A nanobody against a DUF6894 domain-containing protein

The starting design was a nanobody of 126 residues for which no reliable placement on the target could be found. The target was a DUF6894 domain-containing protein from Alphaproteobacteria, or possibly one domain of it. All structures and binding effects described here were predicted by computation, and none was measured.

Target sequence: MPRYYFDAYDQSDLTRDEEGIHCDLRSEIQERAIDALPDMARDALPNGPNHDFRIQVRDESDRVVFRATLTLTSEWFEGGPAR

Starting nanobody: EVQLQASGGGLVQAGGSLRLSCAASGRTSIVGDMAWFRQAPGKEREFVTAISRRGDSTSYTDSVKGRFTISRDNAKNTVYLEMNSLKPEDTAVYYCATRTIFERSPLDERSAYHYWGQGTQVTVSS

Positions are numbered sequentially along each chain, without an antibody numbering scheme.

1. The first mutation was S to L at position 29, in CDR1, where the serine had no assignable contacts. Once leucine was introduced, the predicted verdict for binding was improvement, and this design became the running best. L29 lay against the target's strand residues A8 and D10 and helix residue M40. A nonpolar side chain spanning strand and helix probably helped to settle the nanobody in place.

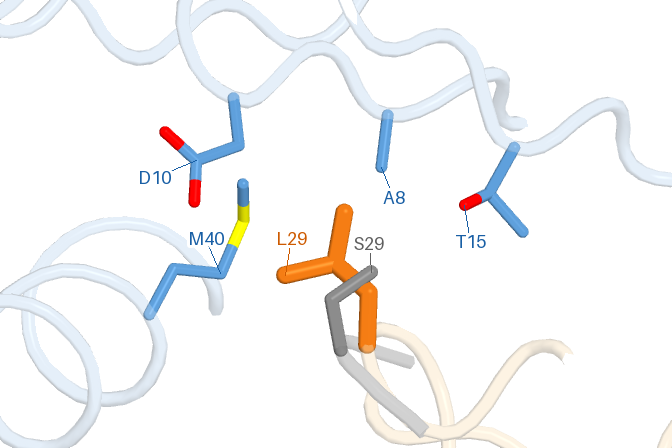
S to L at position 29, with the old side chain in gray, the new one in orange, and target A8, D10, T15 and M40 in blue. In every panel, a dashed line is a polar contact in that particular model; the text counts only contacts that most of the models share.

2. Consider L to Y at position 29 together with F to N at position 102, in CDR3. L29 had touched target A8, D10 and M40, while F102 had rested on F6, A36 and I55 and made a backbone hydrogen bond to R32. The pair greatly worsened predicted binding, and the nanobody could no longer be placed reliably. Loss of nonpolar packing was a likely cause, though the two effects could not be separated.

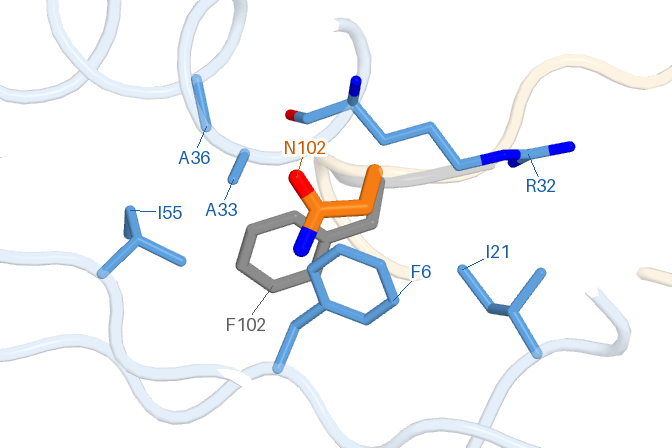
F to N at position 102, laid onto the earlier pose, with target F6, I21, R32, A36 and I55.

3. F to L at position 102 replaced only the ring that met target F6, A36 and I55. In brief, the predicted result was far worse. No dependable binding arrangement emerged. Since leucine is also hydrophobic, the site appeared to need the size or flat shape of phenylalanine.

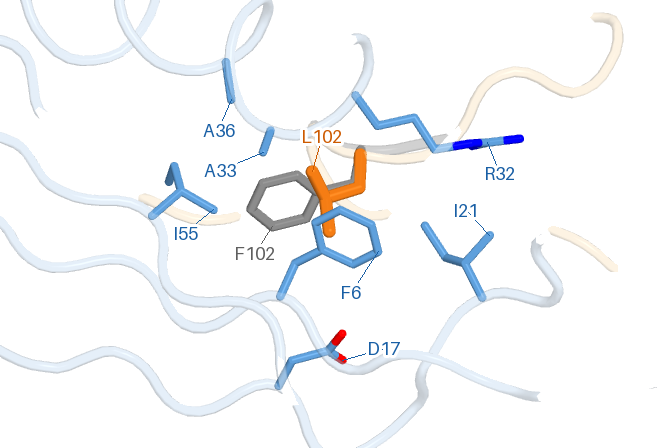
F to L at position 102, laid onto the earlier pose, among target F6, I21, R32, A36 and I55.

4. I to V at position 30 shortened a CDR1 side chain that touched target T15, and F to G at position 102 removed the ring from F6, A36 and I55. Predicted affinity turned out far lower. The nanobody again lacked a settled position. Losing the ring was the likelier cause, given design 3, but the valine was never tested alone.

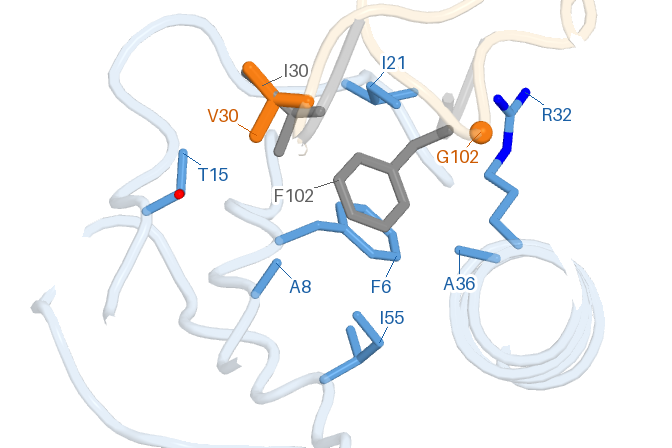
F to G at position 102 and I to V at position 30, laid onto the earlier pose, with target F6, T15, A36 and I55.

5. R to K at position 53, in CDR2, came with I to L at position 101, in CDR3. R53 had leaned on target D39 and formed a salt bridge with D43, and I101 had touched A36 and M40. With both introduced, the computed verdict was improvement, and both were carried forward. K53 kept the arginine's contacts, while L101 lay on A36 and D39. Elsewhere, binder R54 gained a salt bridge to target D35, and binder H114 lost its hydrogen bond to E19. The loops may have fitted the acidic helical face better, but neither mutation could be credited alone.

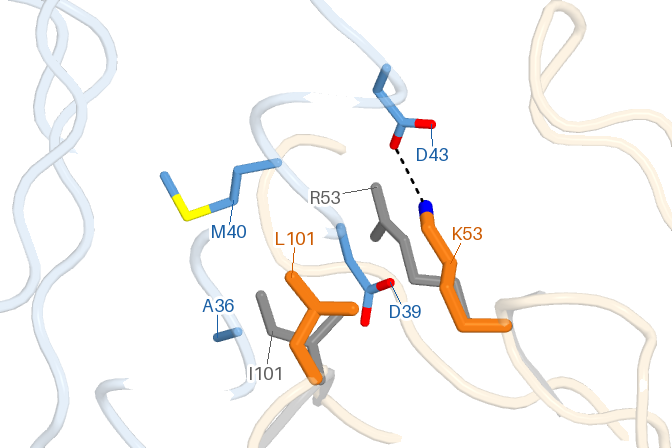
R to K at position 53 and I to L at position 101, beside target A36, D39, M40 and D43.

6. Consider S to R at position 57, a CDR2 site with no lasting contact with the target. It left predicted binding about the same and was not kept. The arginine found no stable partner either, suggesting that added positive charge offered little away from the contact surface.

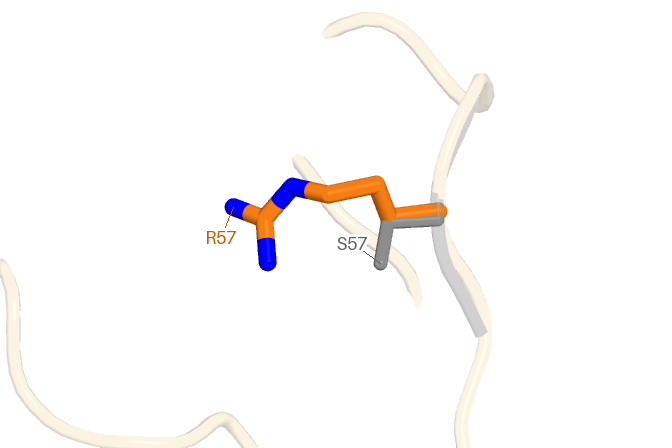
S to R at position 57, with no target residue near enough to be drawn.

7. R to G at position 27 removed a CDR1 side chain that had hydrogen-bonded to the backbone of target L14 and rested on T15. In a word, the prediction was better, and this became the running best. Glycine only grazed T15, but binder L29 now also reached target Y9, and binder H114 regained its hydrogen bond to E19. A more flexible loop may have let other residues settle.

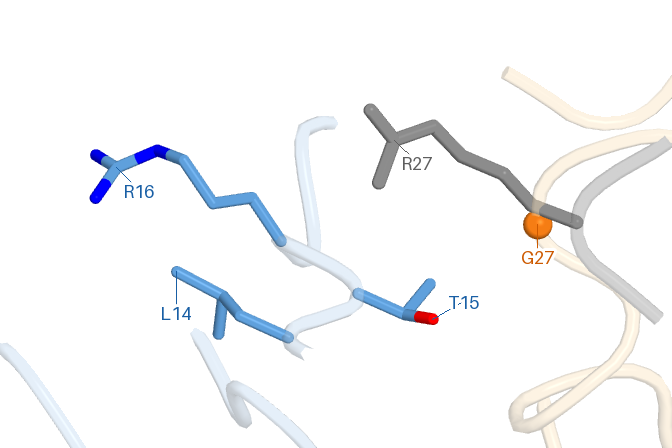
R to G at position 27, near target L14, T15 and R16.

8. T to K at position 100 altered a CDR3 residue that only brushed target D17 and I21. Modelled affinity turned out far lower. The lysine lay against D17 and E19 and formed salt bridges with both, so the contacts did not explain the loss. Crowding, or the cost of stripping water from the charges, may have outweighed the pairing.

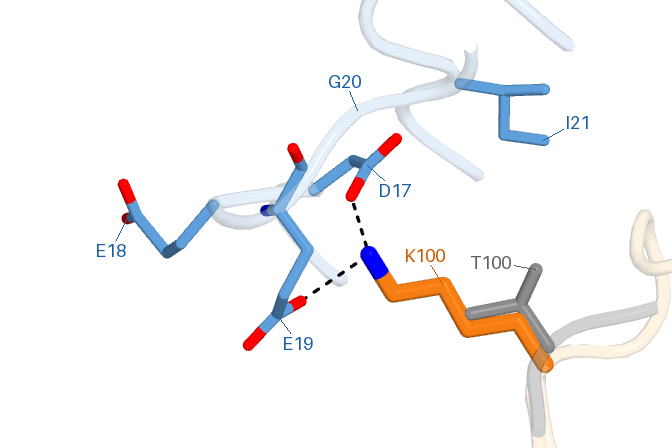
T to K at position 100, near target D17, E18, E19 and I21.

9. K to Y at position 53 was paired with T to I at position 100. K53 had touched target D39 and paired with D43, and T100 had skimmed D17 and I21. With these introduced, the predicted verdict was severe impairment. The complex could not be modelled with confidence. The lost charge, the larger residue at position 100, or both could have been responsible.

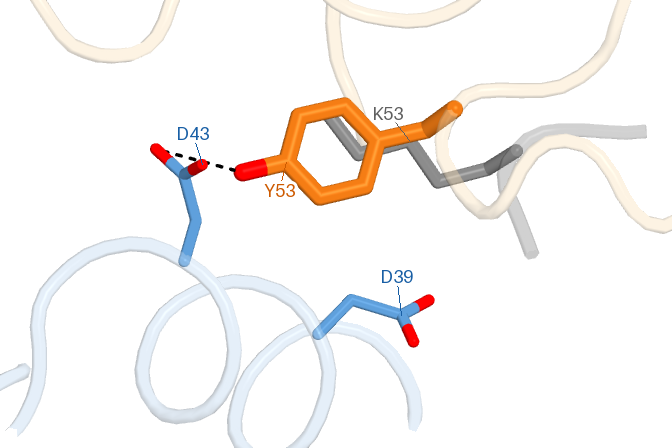
K to Y at position 53, with target D39 and D43.

10. Consider F to V at position 102, where the ring in the running best touched target F6, I21, A36 and I55. It sharply worsened predicted binding. Valine retained F6, I21 and the backbone hydrogen bond to R32, but fell short of A36 and I55. As with the other replacements here, a smaller side chain apparently could not fill the hydrophobic site between helix and strands.

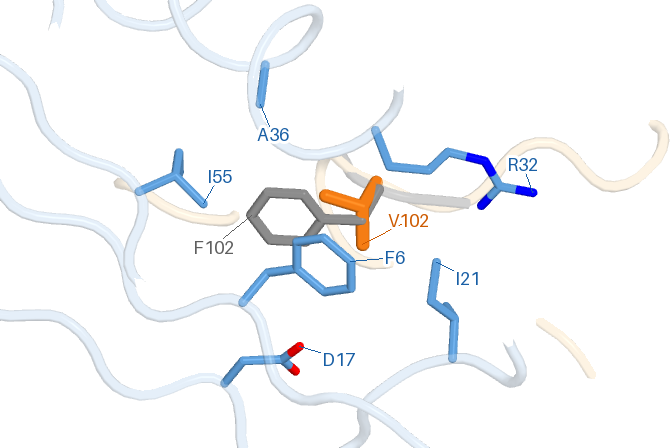
F to V at position 102, among target F6, I21, R32, A36 and I55.

11. L to F at position 29 accompanied R to Y at position 104, in CDR3. L29 had covered target A8, Y9, D10, T15 and M40, while R104 had lain along R32 and formed a salt bridge with D35. In a word, the prediction was worse. F29 added D13 to the leucine's contacts, and Y104 touched E31 and R32 and hydrogen-bonded to D35. Binder R54 lost its packing against D39, and binder H114 its hydrogen bond to E19. The added contact perhaps failed to repay these losses and the missing salt bridge, though neither mutation was isolated.

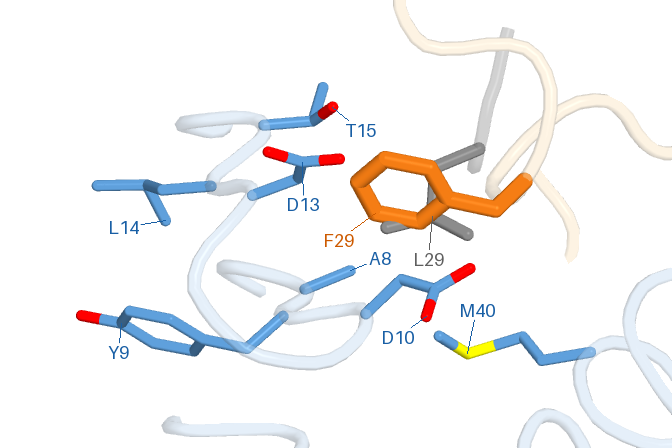
L to F at position 29, with target A8, Y9, D10, D13, T15 and M40.

12. K to E at position 53 reversed the charge of the residue that touched target D39 and paired with D43. Predicted affinity turned out lower. The glutamate sat close to both aspartates, so repulsion had most likely replaced attraction.

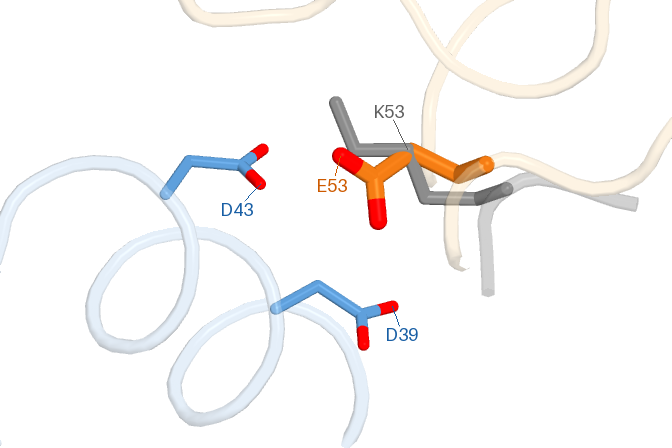
K to E at position 53, beside target D39 and D43.

13. L to F at position 101 enlarged the side chain lying on target A36 and D39. Once the ring was introduced, the computed verdict was severe impairment. Phenylalanine touched the same residues, but binder K53 no longer rested on D39. The ring may have been too bulky for this stretch of helix and disturbed the lysine.

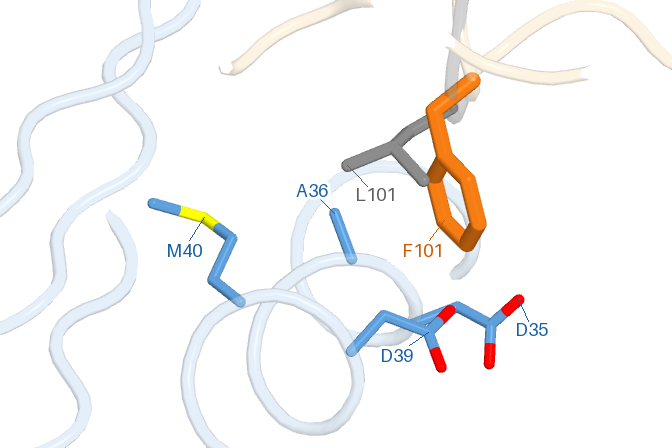
L to F at position 101, with target D35, A36, D39 and M40.

14. Consider G to L at position 27 with T to S at position 100. The glycine had made glancing contact with target T15, and the threonine with D17 and I21. Together the mutations greatly worsened predicted binding. L27 pressed on T15, S100 only brushed I21, and the binder lost both the L29 contact with Y9 and the H114 hydrogen bond to E19. The gains of design 7 were thus undone, possibly by the leucine, although the serine could have contributed.

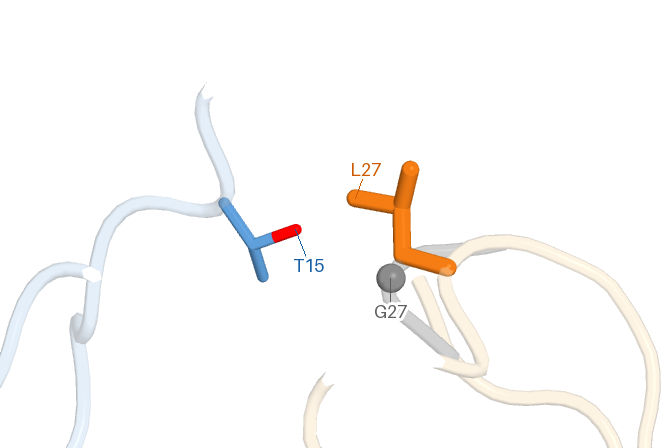
G to L at position 27, beside target T15.

15. I to H at position 30 replaced an aliphatic side chain resting on target T15. Summed up in a word, predicted binding was worse. Histidine touched T15, R16 and D17 and hydrogen-bonded to the backbone of F6, while binder H114 lost its bond to E19. Partly burying a polar ring may have cost more than its new contacts returned.

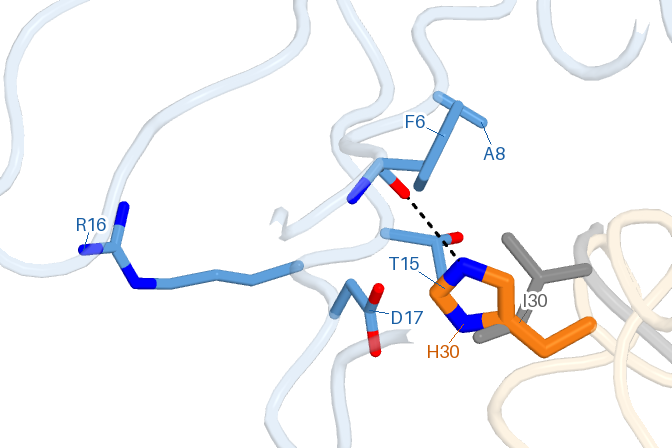
I to H at position 30, with target F6, A8, T15, R16 and D17.

16. G to Y at position 27 put an aromatic ring where glycine had scarcely reached target T15. Computed affinity turned out far lower. Tyrosine lay against T15, but binder L29 lost Y9 and T15, and binder K53 lost its packing on D39. The ring seemed to gain its contact at the expense of more useful ones.

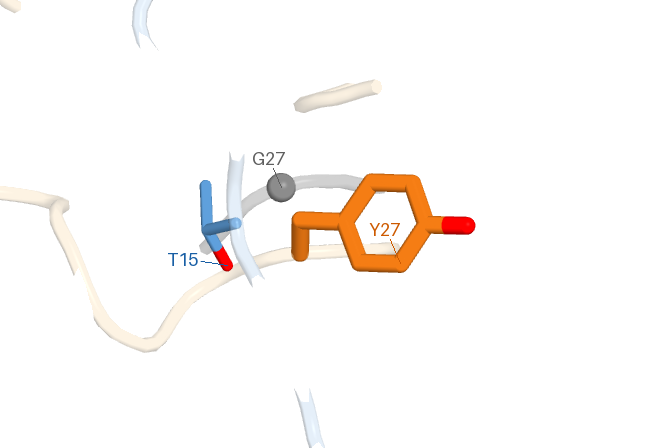
G to Y at position 27, beside target T15.

17. L to E at position 29 placed a charge where leucine had covered target A8, Y9, D10, T15 and M40. With glutamate introduced, the predicted verdict was severe impairment. All of that packing gave way to a hydrogen bond with T15. A carboxylate was presumably ill suited to a partly nonpolar patch bordered by D10.

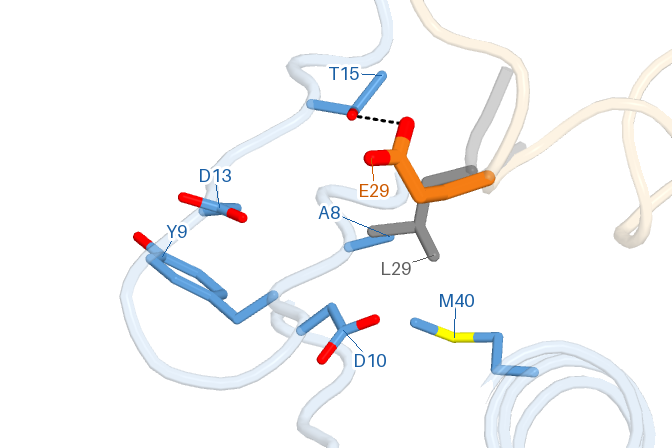
L to E at position 29, with target A8, Y9, D10, D13, T15 and M40.

18. Consider G to R at position 27, restoring the original residue, with Y to N at position 115, in CDR3. The glycine had lightly touched target T15, and the tyrosine E19. The pair improved predicted binding and became the running best. R27 again hydrogen-bonded to the backbone of L14, while N115 made no persistent contact. This design differed from design 5 only at position 115, so the asparagine appeared helpful, at least alongside R27, for reasons the contacts did not reveal.

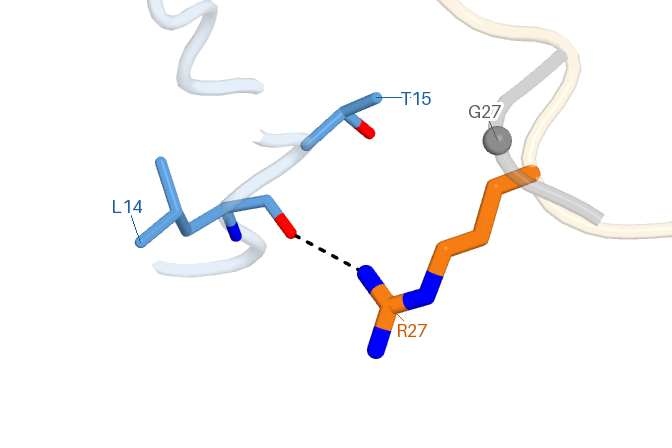
G to R at position 27, near target L14 and T15.

19. R to Y at position 27 was combined with H to W at position 114, in CDR3. R27 had bonded to the backbone of target L14, and H114 had rested on E19. Predicted affinity turned out far lower, and no trustworthy placement was found. Tyrosine at position 27 had already fared badly alone, but the tryptophan's share remained unknown.

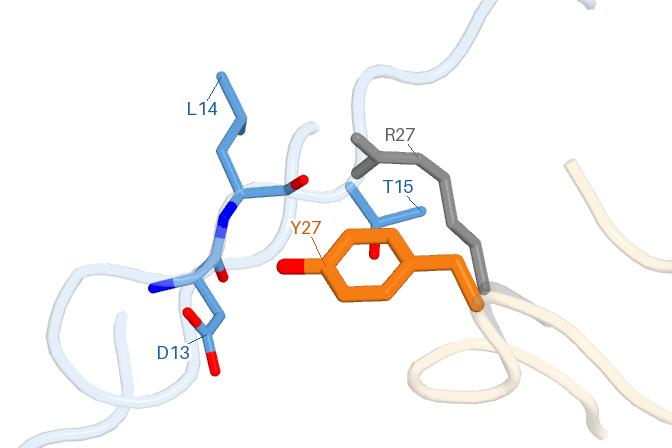
R to Y at position 27, with target D13, L14 and T15.

Design 18 was the best overall and was predicted to bind far better than the start, although its modelled interface carried only moderate confidence. It retained S to L at position 29, R to K at position 53, I to L at position 101 and Y to N at position 115.

Final nanobody: EVQLQASGGGLVQAGGSLRLSCAASGRTLIVGDMAWFRQAPGKEREFVTAISKRGDSTSYTDSVKGRFTISRDNAKNTVYLEMNSLKPEDTAVYYCATRTLFERSPLDERSAYHNWGQGTQVTVSS

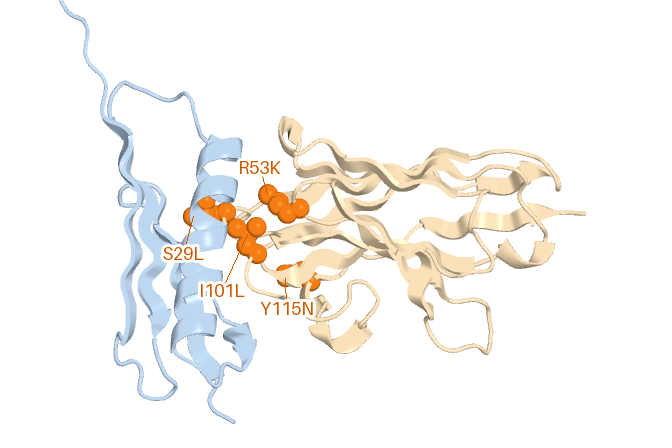
The whole final complex, with the target in pale blue, the binder in pale orange and the side chains that differ from the start as orange spheres.

The predictions favored a binder with hydrophobic anchors spanning the target's strands and helical face. Phenylalanine at position 102 sat against target F6, A36 and I55, and leucine at position 29 covered A8, Y9, D10, T15 and M40. Aliphatic side chains of moderate size supported them, with binder I30 on T15 and D17 and binder L101 on A36 and D39.

Along the acidic helical face, the predictions favored positive charge. Binder K53 paired with target D43, R54 with D35 and D39, and R104 with D35, despite lying near the target's own R32. At the margins, position 27 accepted glycine or an arginine bonded to the backbone of target L14, binder H114 rested on E19, and asparagine was preferred to tyrosine at position 115.

The predictions argued against smaller residues at position 102, negative charge at 29 or 53, lysine at 100, and tyrosine at 27, histidine at 30 or phenylalanine at 101. Every design that replaced T100 fared far worse, though only lysine was tested alone. New contacts were by themselves a poor guide, since several designs gained them while predicted binding fell.